Interviewer: A methionine on a strand of the bacterial pilus assembly protein PilZ meets two helices of our 65-residue minibinder.

The target, PilZ, reads: MLSNLLGTKKQDEVTTRRRYTRRSKDRCVTMINDNMFPVIDWSLGGVQIACDEKRFGLGDKAEIALKFQLRDDIIDVPHQAHVVRKNRGRVAFEFEPLNKETRDLFQLVVDDFMANEFIDSQTV

The starting binder reads: SLVEYAQELYRVYPQNGGSADAAEKIIAILEKEIKENIGELTEDDLQFLEVLVPVLKYDVKKLRQ

Computed backbone of the complex, before any changes:
């Protein structure tokens, strides 16, 4: 396979948010300090939100609650995170290490979204 | 913008007692504004607003139990 390509360059990327597949267009929002923000993309490792980037500084810590709209429910997943990147109109957070319960909850949400996408593709 | 208005409505309703009646009024405002502005909203703005409404409805459901 492409092991030579992975040997040096991928290690730099593995130390960051590139370990997990990023999802966009999911029906979810992010709440931080009673403020609700649009989600640009998210993964088990972090979330990027749309906001005035001046609201946050690099390295800022916050509790982030991702709120996912599943068919019949809202799943609220609060977790600690910190700012790792700022660009115009967007801020990226990296999650603190997930415990098993939180990781399983995120994975359950991903599994539900993927299952519903498959089901919707099969209906007329 | 409507997104900024919706964000402010959500931010302040818990601070004003977080009543189910207040949340229902906000829901009604947002549903009306989305309908009236749908042709002017970007896909991303619409998605945010369309998720925020169910979140508020879920909050109402919880507050009334």
């Amino acid at each position: 396979m492409l092991s030579n390509l992975l040997g040096t360059k991928k290690q730099d990327e593995v130390t960051t948010r590139r370990r997990y597949t990023r999802r966009s267009k999911d029906r979810c929002v992010t709440m931080i300090n009673d403020n609700m923000f649009p989600v640009i993309d998210w993964s088990l490792g972090g979330v990027q939100i749309a906001c005035d980037e001046k609201r946050f500084g690099l390295g800022d810590k916050a509790e982030i609650a991702l709120k996912f709209q599943l068919r019949d429910d809202i799943i609220d997943v609060p977790h600690q995170a910190h700012v790792v990147r700022k660009n115009r109109g967007r801020v990226a957070f990296e999650f603190e290490p997930l415990n098993k319960e939180t990781r399983d909850l995120f994975q359950l949400v991903v599994d539900d979204f993927m299952a519903n996408e498959f089901i919707d593709s099969q209906t007329v | 913008s409507l997104v900024e208005y919706a964000q402010e409505l959500y931010r302040v309703y818990p601070q004003n007692g977080g009543s189910a009646d207040a949340a229902e009024k906000i829901i009604a405002i947002l549903e009306k504004e989305i309908k009236e502005n749908i042709g002017e909203l970007t896909e991303d703005d619409l998605q945010f607003l369309e998720v925020l409404v169910p979140v508020l409805k879920y909050d109402v459901k919880k507050l009334r139990q």

How do they fit together?

Designer: That methionine is the target's Met36. Binder helix 1 lies beside it and the target's Met31 and Asn35, while helix 3 reaches across from the target's Lys25 to its Ile74. All structures and outcomes here are computed predictions, untested by experiment. Each variant is built on the best design so far, the template.

Interviewer: Could p.Leu52Tyr, in helix 3, give the binder a tighter hold?

Designer: No, the predicted hold is far looser. Both side chains rest against the target's Met36. Binder Tyr10 gains a contact with target Asp34, while binder Gln47 loses target Lys25, suggesting that the larger ring shifts the fit. Leucine stays.

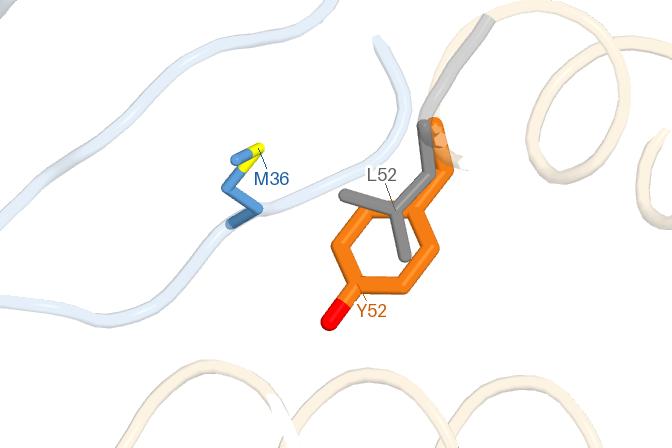
Binder p.Leu52Tyr beside target Met36, with the old side chain gray, the new one orange and target residues blue. Each close-up shows one of several predicted models, with close polar atoms joined by dashes; the description keeps to bonds found in a majority of the models.

Interviewer: Does p.Gln47Leu, also in helix 3, make the association less stable?

Designer: No, it is modelled as more stable, and this becomes the template. Glutamine touches the target's Lys25 and hydrogen-bonds to its Asp26 backbone. Leucine gives up that bond but lies against both Lys25 and Arg27. Those charged residues have long hydrocarbon stems, which probably suit a nonpolar neighbor.

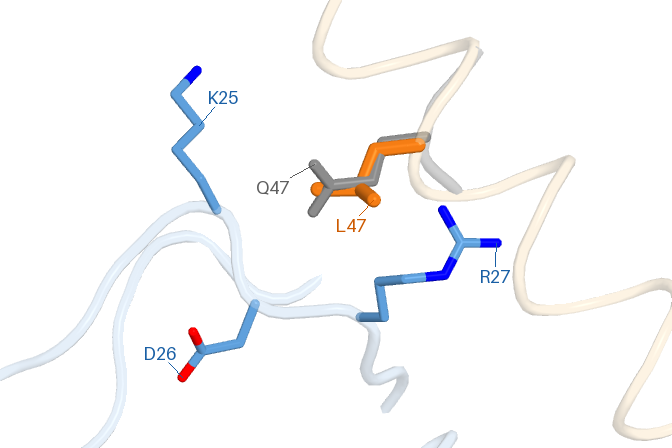
Binder p.Gln47Leu with target Lys25, Asp26 and Arg27.

Interviewer: What does p.Arg11Ser, in helix 1, do to the strength of the complex?

Designer: Nothing notable is predicted. Arginine leans on the target's Asn35, whereas the short serine only grazes Asp34 and Asn35. The long side chain seems dispensable, but the template is unchanged.

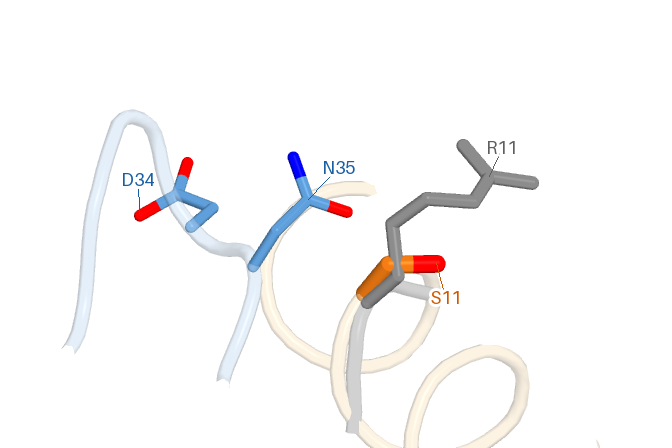
Binder p.Arg11Ser near target Asp34 and Asn35.

Interviewer: Does the p.Leu47Glu variant bind less or more avidly than the template?

Designer: Far less avidly, by prediction. Leucine's packing against target Lys25 and Arg27 gives way to a salt bridge with Lys25, and binder Asp59 gains another with target Lys67. Apparently these charge pairs cannot replace the nonpolar contact, so Leu47 remains.

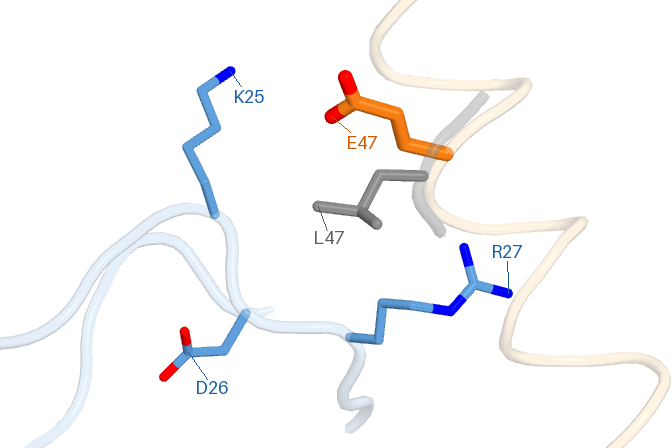
Binder p.Leu47Glu with target Lys25, Asp26 and Arg27.

Interviewer: I wonder whether p.Glu50Phe, in helix 3, makes this a weaker binder.

Designer: Not weaker, just equivalent in the model. The salt bridge to target Arg27 disappears, and phenylalanine hardly reaches target Gln69. Binder Tyr58 picks up target Asp73, while binder Arg11 loses target Asn35. The bridge appears inessential, though the template keeps it.

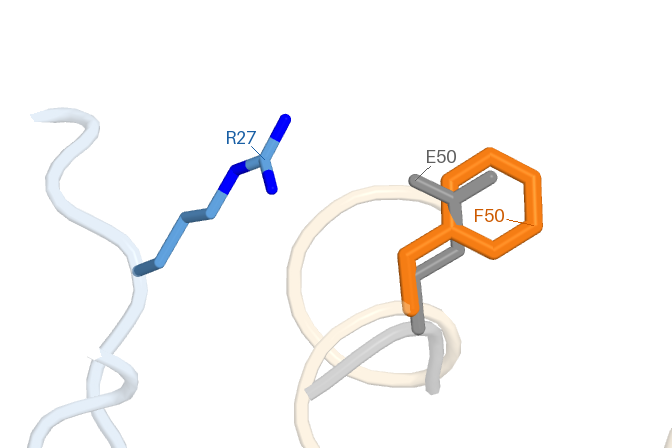
Binder p.Glu50Phe beside target Arg27.

Interviewer: Could p.Tyr58His, late in helix 3, tighten the hold?

Designer: No, the expected hold stays similar. Either ring sits against the target's Ile74, so the smaller one seems sufficient. Tyrosine stays.

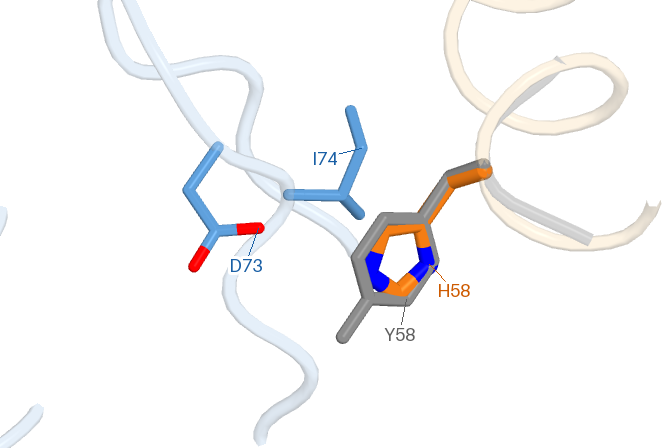
Binder p.Tyr58His near target Asp73 and Ile74.

Interviewer: Does p.Val55Ser, a turn earlier, destabilize the association?

Designer: Yes, the computed association is less stable. Valine nestles against the target's Lys67, while serine only brushes that residue, Met36 and Ile74. A small polar group probably leaves this space underfilled, so valine is retained.

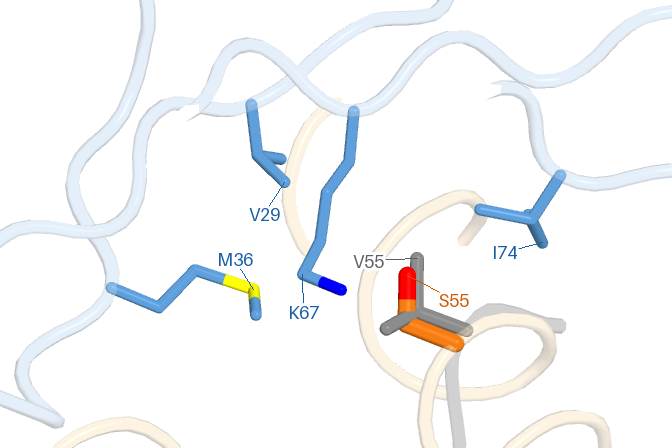
Binder p.Val55Ser among target Val29, Met36, Lys67 and Ile74.

Interviewer: How does p.Tyr58Phe affect the strength of the complex?

Designer: It makes no notable predicted difference. The ring still meets the target's Ile74 without its hydroxyl, which suggests that group contributes little. The template stands.

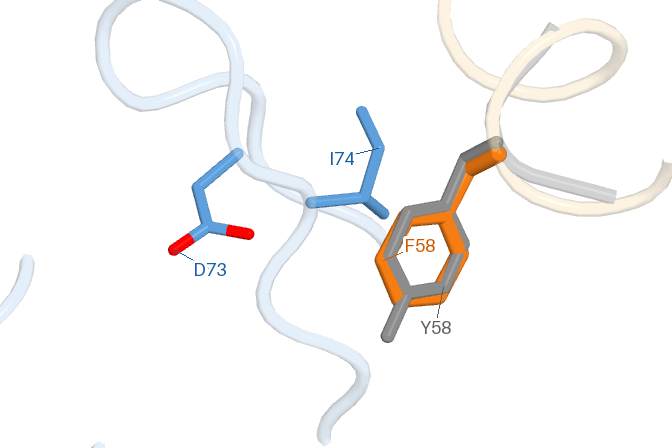
Binder p.Tyr58Phe near target Asp73 and Ile74.

Interviewer: Is binding less or more avid with p.Val3Tyr, early in helix 1?

Designer: Far less avid in the model, so valine stays. Valine scarcely reaches the target's Pro38, whereas tyrosine presses against it and hydrogen-bonds to the target's Ala50 backbone. Binder Val55 also gains target Val29, and binder Asp59 forms a salt bridge with target Lys67. These added contacts do not explain the loss.

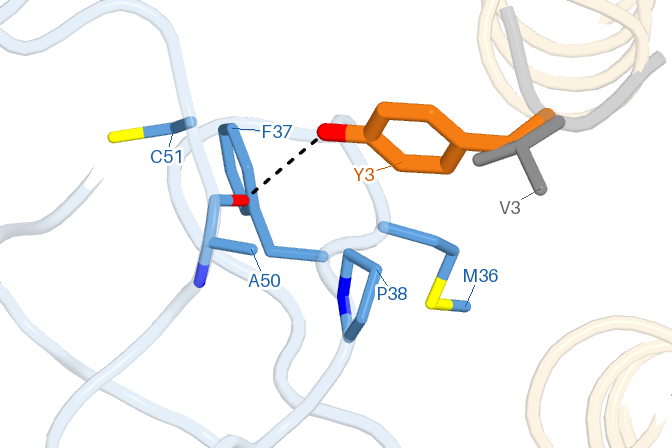
Binder p.Val3Tyr with target Met36, Phe37, Pro38, Ala50 and Cys51.

Interviewer: Might p.Val55Lys make this a weaker binder?

Designer: Yes, it is predicted to be far weaker and is not kept. Valine contacts the target's Lys67, but this variant cannot be placed reliably, so its contacts are unknown. A long positive side chain beside Lys67 could cause crowding or repulsion.

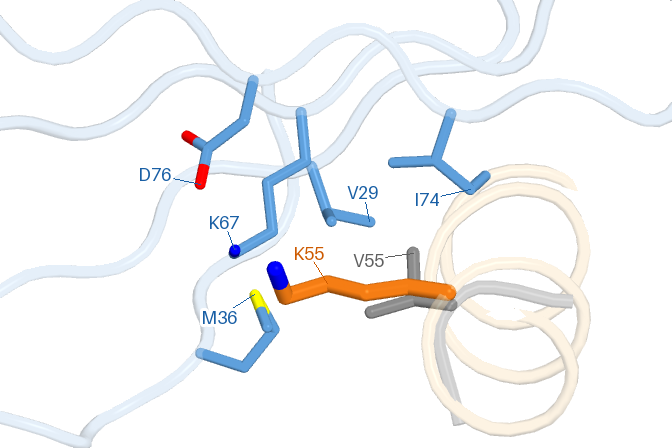
Binder p.Val55Lys, laid onto the template's pose, with target Val29, Met36, Lys67, Ile74 and Asp76.

Interviewer: Could p.Tyr10Ile, in helix 1, give a tighter hold?

Designer: No, the modelled hold is similar. Tyrosine covers the target's Met31 and Met36, and isoleucine only Met36. Nonpolar contact with that one methionine may be enough. Tyr10 remains.

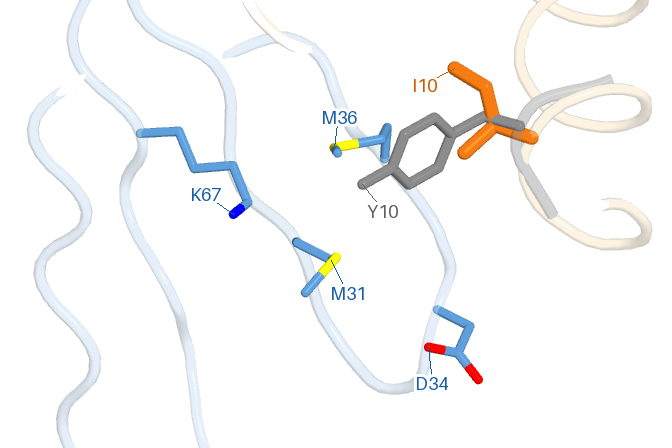
Binder p.Tyr10Ile among target Met31, Asp34, Met36 and Lys67.

Interviewer: Does p.Pro54Glu, within helix 3, make the association less stable?

Designer: No, predicted stability rises, and this becomes the template. Both residues lie against the target's Gln69, and binder Tyr58 now also reaches target Asp73. Proline lacks the backbone hydrogen that helical bonding needs, so the benefit may come from a more regular helix rather than from glutamate's charge.

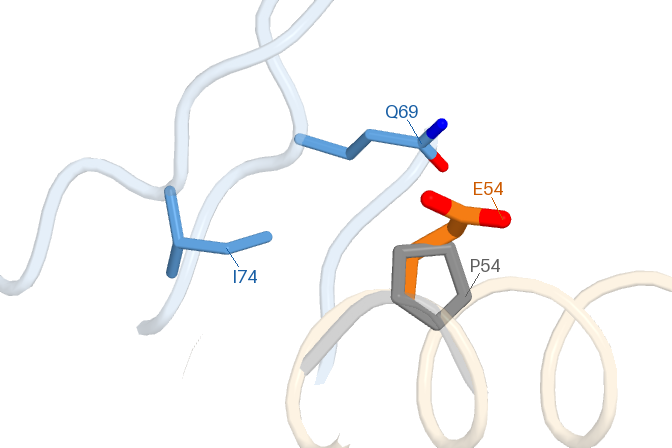
Binder p.Pro54Glu beside target Gln69 and Ile74.

Interviewer: What does p.Arg11Ser + p.Pro14Ala, both in helix 1, do to the complex?

Designer: The pair is predicted to strengthen it, and both mutations join the template. Serine hydrogen-bonds to the target's Asn35, where arginine simply rests against it. Proline has no consistent target contact, but alanine meets target Asp34, as binder Gln15 now does. Serine alone is neutral on an earlier template, so removing proline may let the helix settle closer. Without an alanine-only variant, though, the credit belongs to the pair.

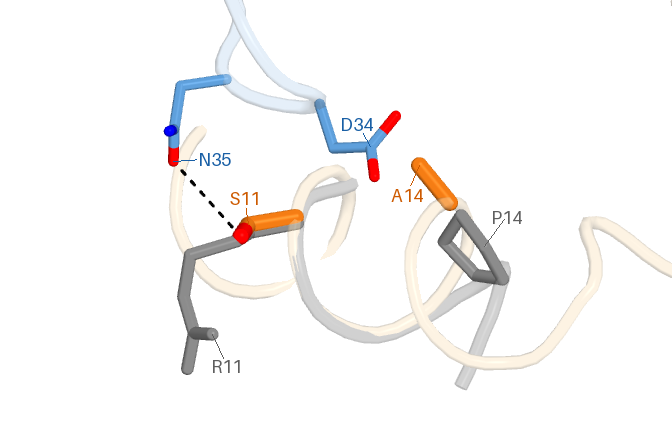
Binder p.Arg11Ser + p.Pro14Ala with target Asp34 and Asn35.

Interviewer: Would you say the p.Tyr10Trp variant binds less or more avidly?

Designer: About equally avidly, by prediction. Tryptophan keeps tyrosine's contacts with the target's Met31 and Met36, adds Asn35 and hydrogen-bonds to the Asp34 backbone. The extra reach brings no evident benefit, so tyrosine stays.

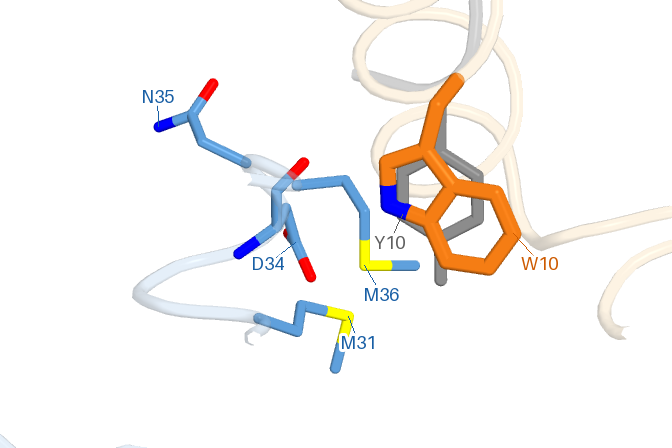
Binder p.Tyr10Trp among target Met31, Asp34, Asn35 and Met36.

Interviewer: Can you tell me whether p.Ala14His makes the binder weaker?

Designer: Not weaker, just equivalent as computed. Histidine touches the target's Asp34 as alanine does, adds a hydrogen bond to it and reaches target Met31. The cost of taking polar groups out of water may offset those gains. Alanine remains.

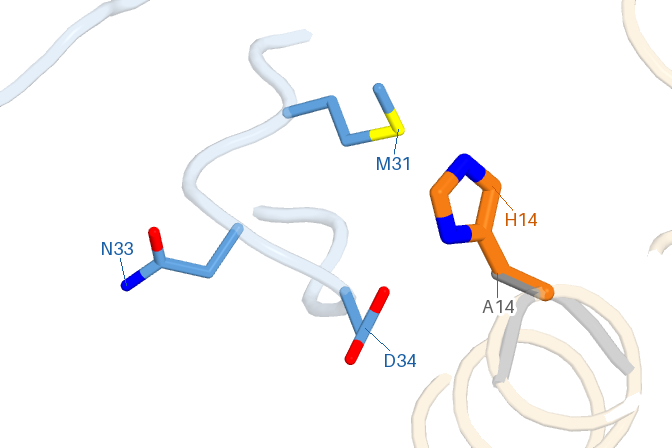
Binder p.Ala14His near target Met31, Asn33 and Asp34.

Interviewer: Could p.Gln15Asn + p.Tyr58Val, in helices 1 and 3, tighten the hold?

Designer: No, the predicted hold stays similar, and neither is kept. Asparagine nearly loses glutamine's contact with target Asp34, which binder Tyr10 now touches. Valine keeps tyrosine's contact with target Ile74 but loses Asp73, suggesting that position 58 need not be aromatic.

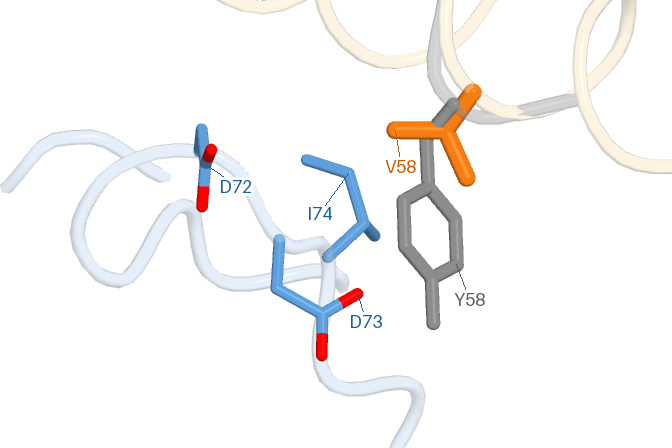
Binder p.Tyr58Val with target Asp72, Asp73 and Ile74.

Interviewer: Does p.Gln15Asn alone make the association less stable?

Designer: No, modelled stability is about the same. Again the shorter amide only skims the target's Asp34 while binder Tyr10 gains that contact, perhaps compensating. Glutamine stays.

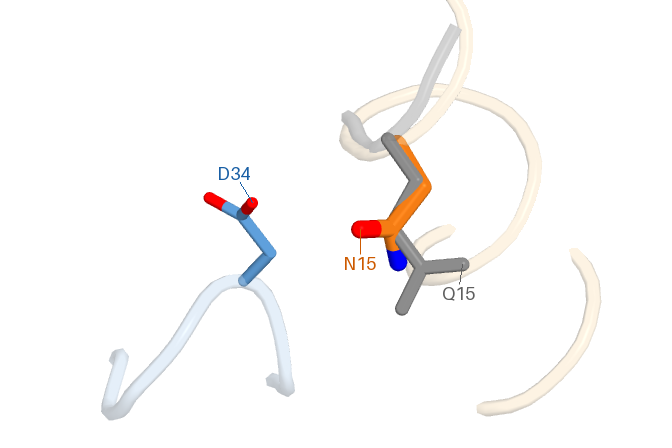
Binder p.Gln15Asn beside target Asp34.

Interviewer: Which design comes out best overall?

Designer: The one carrying p.Arg11Ser + p.Pro14Ala + p.Gln47Leu + p.Pro54Glu. It is predicted to bind far better than the starting design, and its interface is modelled with confidence.

Its sequence is: SLVEYAQELYSVYAQNGGSADAAEKIIAILEKEIKENIGELTEDDLLFLEVLVEVLKYDVKKLRQ

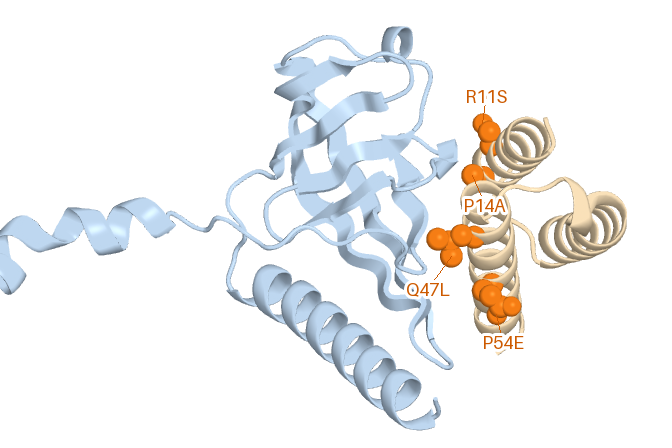
The whole final complex, with the target pale blue, the binder pale orange and side chains that differ from the start as orange spheres.

Interviewer: So what does this target want from a binder?

Designer: The predictions favor a closely fitted nonpolar face on helix 3. That means leucine at 47 against the target's Lys25 and Arg27, leucine at 52 on its Met36, and valine at 55 against its Lys67 and Ile74. Binder Phe48 covers target Val29, Met36, Phe37 and Pro38, binder Val51 covers target Arg27 through Val29, and binder Gln7 hydrogen-bonds to the target's Met36 backbone. Binder Asp44 adds a salt bridge to target Lys25. No variant changes those four binder residues, so their importance is inferred from structure alone.

The predictions also favor replacing the helical prolines, with glutamate at 54 and with alanine at 14 alongside serine at 11. Binder positions 10 and 58 accept several side chains, all of which keep contact with target Met36 and Ile74 respectively. Positions 15 and 50 tolerate the mutations tried.

They disfavor tyrosine's bulk at binder positions 3 and 52, glutamate at 47, and serine or lysine at 55. A lysine on this target does not necessarily call for an acidic partner, and an added salt bridge or hydrogen bond is no guarantee of stronger predicted binding.